The target is a nuclear transport factor 2 family protein from Flavobacteriaceae: MTEQILLAFAEAWSSKNPDAIMTFFAGNCRYAPSICIGEKSVFEGEIEVRKAVKMLIEFDNSISSSVKNIFVNDDFGFWEWEYITQDDEKIMGCDAFKFRGNKIIEKNAFRKINL

The starting antibody Fv, numbered sequentially along each chain: VH: QVQLVQSGAEVKKPGSSVKVSCKASGGISLASIYGWVRQAPGQGLEWVGSVYVYRGTTNYARKFQGRVTITADKSSNIAYMELTSLRFEDTAVYYCARNGVEYTPDEITDYRGAFVVWGQGTTVTVSS VL: QSALTQPPSASGSPGQSVTISCTGTYNNIGKYNYVSWYQQHAGKVPKLMIFEVSKRPSGVPDRFSGSKSGNTASLTVSGLQAEDEADYYCSSLADDGTKWVFGGGTKLTVL

Predicted starting complex, target first:
Amino acid sequence: MTEQILLAFAEAWSSKNPDAIMTFFAGNCRYAPSICIGEKSVFEGEIEVRKAVKMLIEFDNSISSSVKNIFVNDDFGFWEWEYITQDDEKIMGCDAFKFRGNKIIEKNAFRKINL
Amino acid sequence: QVQLVQSGAEVKKPGSSVKVSCKASGGISLASIYGWVRQAPGQGLEWVGSVYVYRGTTNYARKFQGRVTITADKSSNIAYMELTSLRFEDTAVYYCARNGVEYTPDEITDYRGAFVVWGQGTTVTVSS
Amino acid sequence: QSALTQPPSASGSPGQSVTISCTGTYNNIGKYNYVSWYQQHAGKVPKLMIFEVSKRPSGVPDRFSGSKSGNTASLTVSGLQAEDEADYYCSSLADDGTKWVFGGGTKLTVL
């Protein structure tokens, strides 16, 4: 896994294309989104993770996004992110990653609460 | 696929400057490094320098250090190479070239260390 | 700084195999597994044939193969065809991994 691959993953999210996003996940992946969807906080496997990805794209409905403070090695990664919502709100957070080769096996996302 | 389209041929005098543009049809990706490679008549390929778009960092071959400036403008989707204090030996075709990540449903390929997409080249002739 | 050394020419008959060498130093080929090979037909732009020492981009036939040993990389073209007649350049990451170096090129002739 490299910084350039993880940046390509960020661009796949910006495209709002679930098929593009899912190419970066391993088949036995885990995704813990930065919000809970219903009572569910963790999604496991390609089918469940794809559903979560679709829901997050629609829920966030972002105008723009960016990532910074990227740290990547062969086994794990971390980044800080922000995006602008359709309501001109700035949402910020961070993700922790685990990798196998060039694929994501775990994505654990956290967001700041705006009060 | 991203295509790289370069500016037209240039004829310059010694001591002048040239600025070659390279437009990325699919836009400039933050994940990309844009390199510049030249080829003098009857000669081989020679790396001039590069820019890593995300970090804005530039690297230049030692022989061009101090004479070359490479930039990428994400808002216009154009990468540039400017070469100053031109000499007769700078006569060459100047290629822009990009590395990047390609992905399919089954595989992610990082072309790090390689230039996968090439522009058509820009002929720069230095003549008095 | 470090140029990669290639033979100026190579030749073979159709169906034969030809190997083109590319010799560098520790600070490029020896240190990095980021060797690439480019094919350039006369009047055309370079085309990536091999990356990361031995990997082929999609659409490049498997008769093109790459390897390295120490400071020397090799491109092998098996089952030579007339269309393989071109100039071939090797390249490697160099120094701190942020710079590139190229070989002087090899003109491959199919007899």
């Amino acid at each position: 896994m490299t910084e350039q691959i993880l940046l390509a993953f960020a661009e796949a999210w910006s495209s709002k294309n679930p098929d593009a996003i899912m190419t970066f996940f391993a088949g036995n992946c885990r995704y813990a989104p930065s919000i809970c969807i219903g009572e569910k906080s963790v999604f496991e496997g390609e089918i469940e993770v794809r559903k979560a990805v679709k829901m997050l794209i629609e829920f966030d409905n972002s105008i723009s996004s960016s990532v910074k403070n990227i740290f990547v090695n062969d086994d794990f990664g971390f980044w800080e992110w922000e995006y602008i919502t359709q309501d001109d709100e700035k949402i910020m957070g961070c993700d922790a990653f685990k990798f196998r080769g060039n694929k994501i096996i775990e994505k654990n996302a956290f967001r700041k609460i705006n009060l | 696929q991203v295509q790289l389209v370069q500016s037209g041929a240039e004829v310059k005098k010694p001591g002048s400057s040239v600025k070659v543009s390279c437009k990325a049809s699919g836009g400039i990706s933050l994940a990309s490094i844009y390199g510049w490679v030249r080829q003098a008549p009857g000669q081989g390929l020679e790396w001039v320098g590069s820019v890593y778009v995300y970090r804005g960092t530039t690297n230049y071959a030692r022989k061009f250090q101090g004479r070359v400036t490479i930039t990428a403008d994400k808002s216009s989707n154009i990468a540039y190479m400017e070469l100053t204090s031109l000499r007769f030996e700078d006569t060459a075709v100047y290629y822009c070239a990009r590395n990047g990540v390609e992905y399919t449903p089954d595989e992610i390929t990082d072309y790090r260390g390689a230039f996968v997409v090439w522009g058509q080249g820009t002929t720069v002739t230095v003549s008095s | 700084q470090s140029a990669l050394t290639q033979p100026p020419s190579a030749s073979g008959s159709p169906g034969q195999s030809v190997t083109i060498s590319c010799t560098g130093t520790y600070n490029n080929i020896g240190k990095y597994n980021y060797v690439s090979w480019y094919q350039q037909h006369a009047g055309k732009v370079p085309k990536l044939m091999i990356f990361e020492v031995s990997k082929r981009p999609s659409g490049v036939p498997d008769r093109f193969s790459g390897s390295k040993s120490g400071n020397t990389a090799s491109l092998t073209v098996s089952g030579l065809q007339a269309e393989d007649e071109a100039d071939y350049y090797c390249s490697s990451l160099a120094d701190d991994g942020t710079k590139w170096v190229f070989g002087g090129g090899t003109k491959l002739t199919v007899l």

Nothing here is measured in a lab: the structures are predicted, and each effect is judged by computation.

## Heavy-chain I33L, Y52W and Y54S

What do these mutations do to the starting design, the initial reference?

The mutant scores far below it, with no reliable pose. In the reference, heavy-chain Y52 hydrogen-bonds to target E3, while heavy-chain Y54 lies against target E3, L7 and I70. Serine probably cannot cover that patch, and tryptophan may crowd it, but neither effect can be separated from I33L.

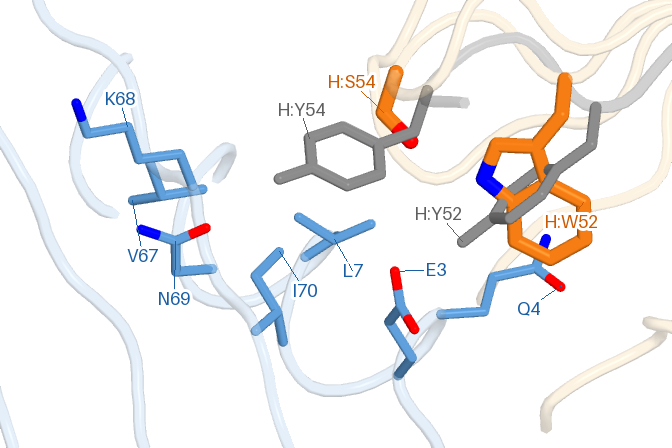
Heavy-chain Y54S and Y52W, old side chains gray and new orange, with target E3, Q4, L7 and I70 in blue. Throughout, dashed lines are the polar contacts of just the one model drawn; the text goes by what most predictions agree on, which may be fewer bonds.

## Heavy-chain Y103F, D106Y and D110Y

How does a more aromatic CDR-H3 fare?

It is predicted to destabilize the complex severely, leaving the new contacts uncertain. Heavy-chain Y103, which rests on target A20, T23 and F24, loses its hydroxyl. Bulky rings replace heavy-chain D110, which hydrogen-bonds to target T2, and heavy-chain D106, which grazes target K103. Any of these could contribute.

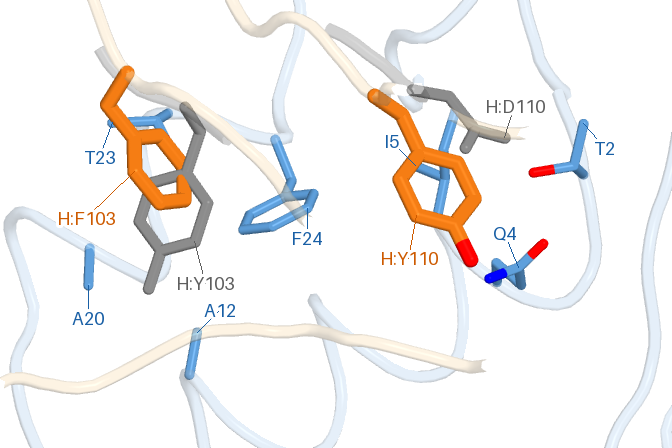
Heavy-chain Y103F and D110Y, overlaid on the reference pose near target T2, I5, T23 and F24.

## Heavy-chain Y54I, V101T and E107H

What if CDR-H2 and CDR-H3 change together?

The modelled interaction gets much weaker, and the antibody cannot be placed reliably. The heavy-chain Y54 ring is gone again, and V101T puts a hydroxyl where valine meets target Q4, I5 and A8. Both plausibly cost nonpolar packing, whereas heavy-chain E107 has little contact to lose.

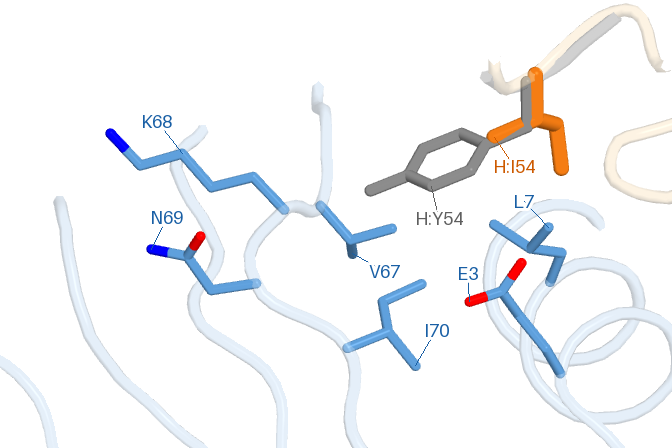
Heavy-chain Y54I, overlaid on the reference pose near target E3, L7, V67 and I70.

## Heavy-chain S29V, N99D and D106F

Does replacing these three polar residues matter?

The mutant scores about level with the reference and is set aside. Heavy-chain positions 29 and 99 lose their hydrogen bonds to target E11 and Q4, respectively. A new backbone hydrogen bond from heavy-chain T104 to target T23 may compensate.

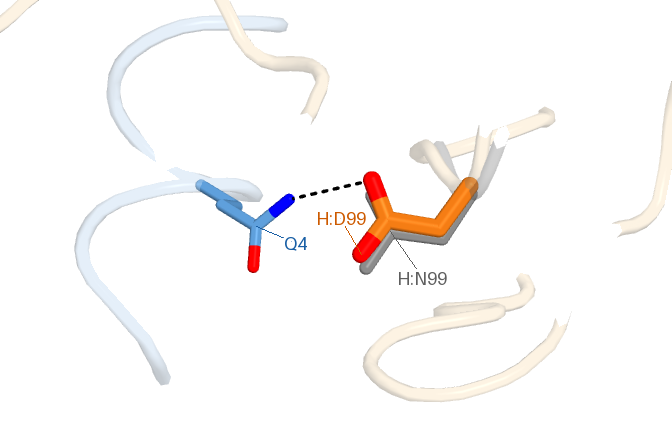
Heavy-chain N99D beside target Q4.

## Heavy-chain V53L and R112H

What comes of a leucine in CDR-H2 and a histidine in CDR-H3?

The modelled interaction gets stronger, and this mutant becomes the reference. Heavy-chain R112 only brushes target T2 and Q4, whereas the shorter histidine hydrogen-bonds to Q4. Heavy-chain L53 has no lasting target contact, but its neighbours Y52 and Y54 gain packing on target L7 and V67, respectively. Either mutation could be responsible.

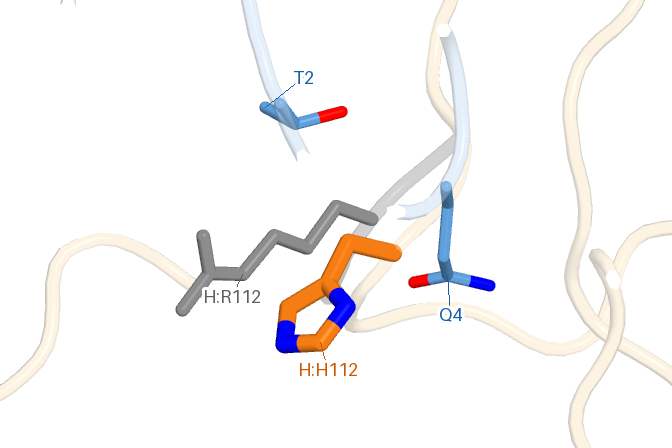
Heavy-chain R112H with target T2 and Q4.

## Heavy-chain S32Y, T57E and E107G

What happens with one mutation in each heavy-chain loop?

This mutant scores below the reference, for reasons the contacts do not reveal. Heavy-chain Y32 skims target Q4 just as serine does, and the other two positions make no steady contact before or after.

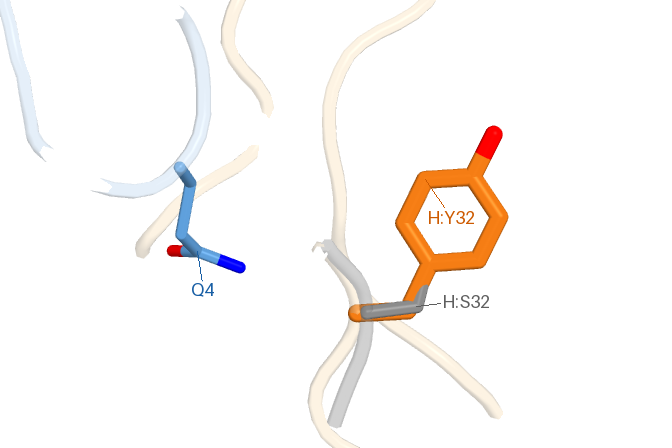
Heavy-chain S32Y near target Q4.

## Heavy-chain V101T and D106I

What if one CDR-H3 position becomes more polar and another less so?

The pair is predicted to destabilize the complex. Heavy-chain V101 fits against target Q4, I5 and A8, but threonine keeps only A8. Heavy-chain position 106 remains at the fringe of target K103, so the likelier cause is a hydroxyl on a largely nonpolar stretch of helix.

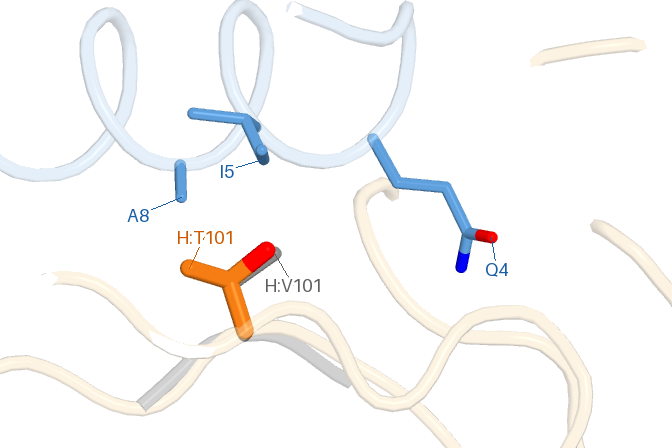
Heavy-chain V101T with target Q4, I5 and A8.

## Heavy-chain V101I and Y103H

How do isoleucine and histidine suit the target's helices?

Together they score above the reference and are carried forward. Heavy-chain I101 retains contact with target Q4, I5 and A8 using a larger nonpolar side chain. Heavy-chain H103 still rests on target A20 and F24 and now hydrogen-bonds to target T23, which also gains packing from heavy-chain P105. Fuller packing and the new bond may both help.

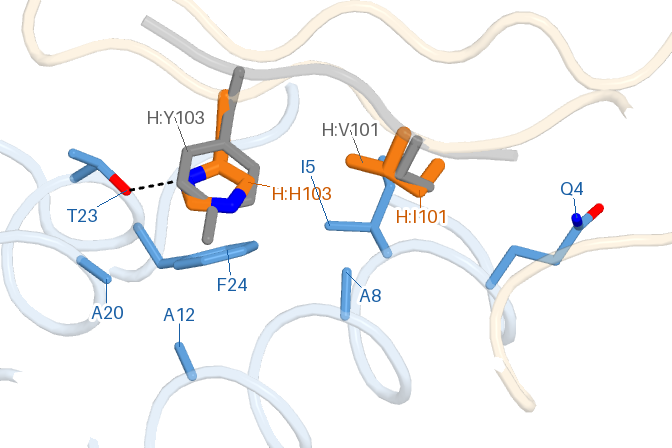
Heavy-chain Y103H and V101I among target Q4, I5, A8, A20, T23 and F24.

## Heavy-chain N99D and light-chain D96S

What does adding a negative charge to one chain and removing one from the other do?

The modelled interaction is essentially unchanged, so the reference stays. Heavy-chain D99 hydrogen-bonds to target Q4 as the similarly shaped asparagine does. Light-chain position 96 engages the target in neither form.

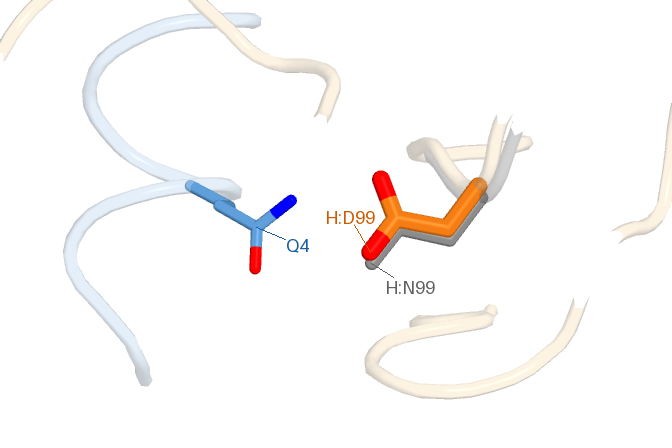
Heavy-chain N99D next to target Q4.

## Heavy-chain S32A, N99D and F115L

And if N99D comes with two smaller side chains?

This combination is predicted to stabilize the complex and becomes the reference. The contacts offer no explanation: heavy-chain D99 keeps the bond to target Q4, heavy-chain A32 hardly reaches that residue, and heavy-chain L115 stays off the interface. Since earlier mutants containing N99D score level, S32A, F115L or the combination may act indirectly.

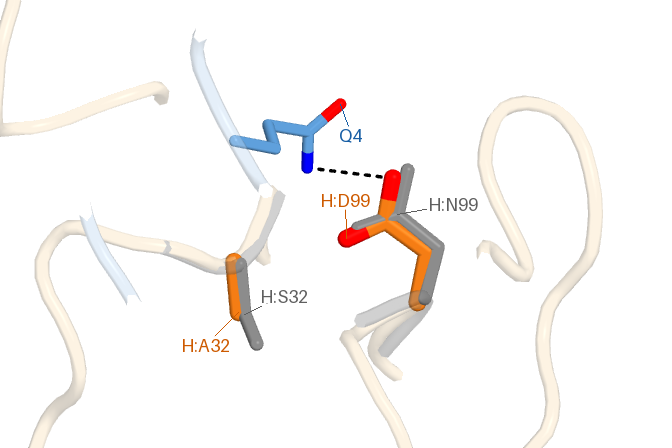
Heavy-chain N99D and S32A around target Q4.

## Heavy-chain P105Y with light-chain L93A and A94D

What follows when a CDR-H3 proline becomes tyrosine and CDR-L3 changes too?

The mutant scores about the same and is not kept. Heavy-chain Y105 preserves the backbone hydrogen bond to target K103 but exchanges packing on target T23 for packing and a hydrogen bond with target E46, perhaps an even trade. Neither light-chain position makes lasting contact.

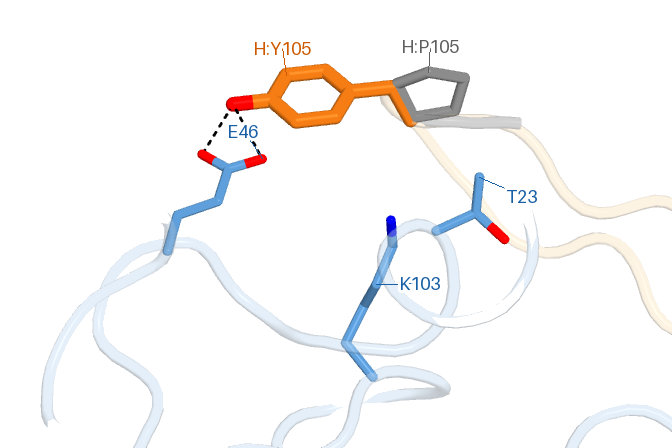
Heavy-chain P105Y with target T23, E46 and K103.

## Heavy-chain I33N and D99H

How does the design respond to new neighbours for target Q4?

The modelled interaction gets far weaker, with no dependable pose. Histidine may be too bulky to reproduce the hydrogen bond from heavy-chain D99 to target Q4. Heavy-chain I33 scarcely meets the target but might support its own loop in a way asparagine cannot.

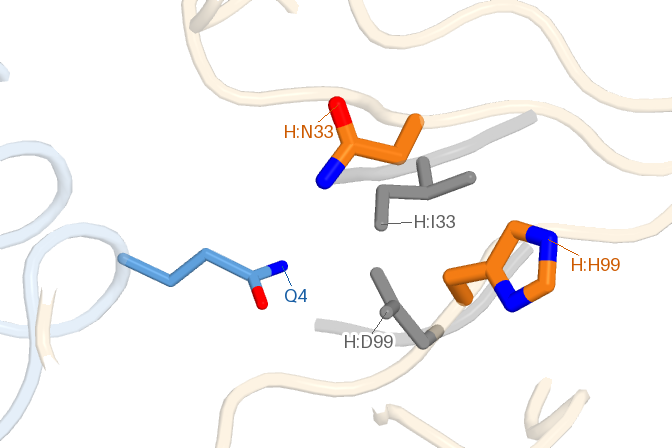
Heavy-chain D99H and I33N, overlaid on the reference pose beside target Q4.

## Heavy-chain Y54R, R55K and I108S

What is the effect of a more polar binding surface?

A large destabilization is predicted, and the mutant's placement is uncertain. Heavy-chain Y54 and I108 cover separate patches, the latter formed by target I5, F24, N102 and K103, and arginine and serine probably fill them poorly. Lysine keeps the charge of heavy-chain R55, though not necessarily its salt bridge to target E3.

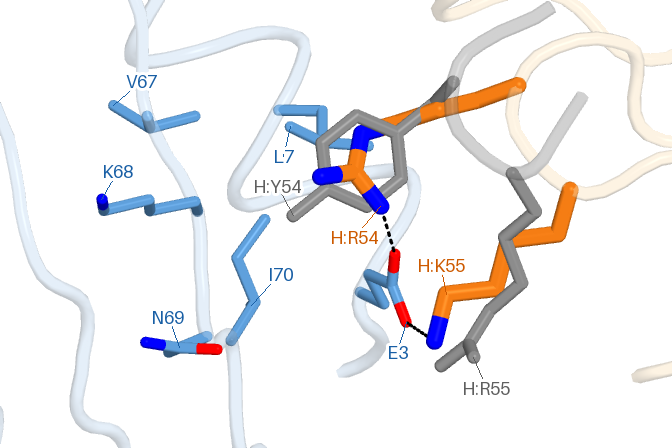
Heavy-chain Y54R and R55K near target E3, L7, V67 and I70.

## Heavy-chain T57E and light-chain D96S

Do these two charge changes shift the prediction when paired?

The mutant scores on a par with the reference, which stands. Neither position holds a target contact before or after. This hints that the earlier decline involving T57E owes more to heavy-chain S32Y or E107G, although the background differs.

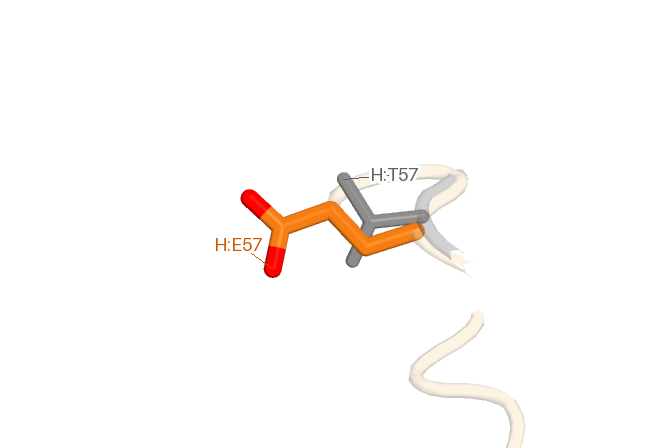
Heavy-chain T57E, with no target residue near enough to draw.

## What does this target want from a binder?

The best design carries heavy-chain S32A, V53L, N99D, V101I, Y103H, R112H and F115L, and scores far above the start: VH: QVQLVQSGAEVKKPGSSVKVSCKASGGISLAAIYGWVRQAPGQGLEWVGSVYLYRGTTNYARKFQGRVTITADKSSNIAYMELTSLRFEDTAVYYCARDGIEHTPDEITDYHGALVVWGQGTTVTVSS VL: QSALTQPPSASGSPGQSVTISCTGTYNNIGKYNYVSWYQQHAGKVPKLMIFEVSKRPSGVPDRFSGSKSGNTASLTVSGLQAEDEADYYCSSLADDGTKWVFGGGTKLTVL

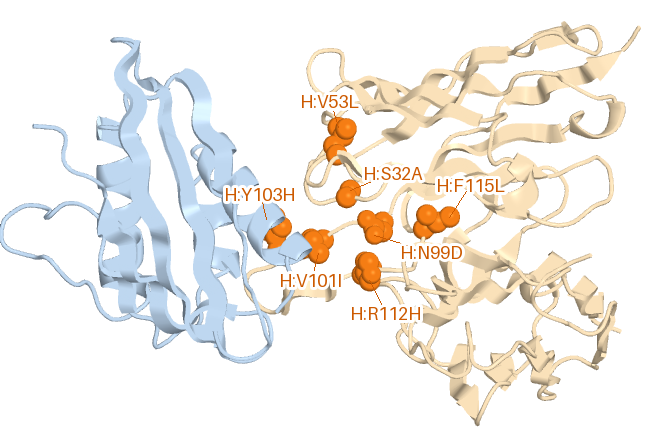
The final complex, with the target pale blue, the binder pale orange and mutated side chains as orange spheres.

The predictions favor a heavy-chain interface built on aromatic and nonpolar packing: heavy-chain Y54 on target L7, V67 and I70, heavy-chain I101 on target Q4, I5 and A8, and heavy-chain I108 on target I5 and F24. Heavy-chain H103 adds a ring that both packs and hydrogen-bonds to target T23.

Around these, they favor matched polar partners. Target Q4 bonds to heavy-chain D99 (or N99), H112 and the A31 backbone. Target E3 pairs with heavy-chain Y52 and R55, and target T2 with heavy-chain D110.

They disfavor mutants that remove heavy-chain Y54, put polar residues at heavy-chain 101 or 108, or introduce rings at heavy-chain 32, 99 or 110. Every mutant combines several mutations, so these single-position preferences remain inferences.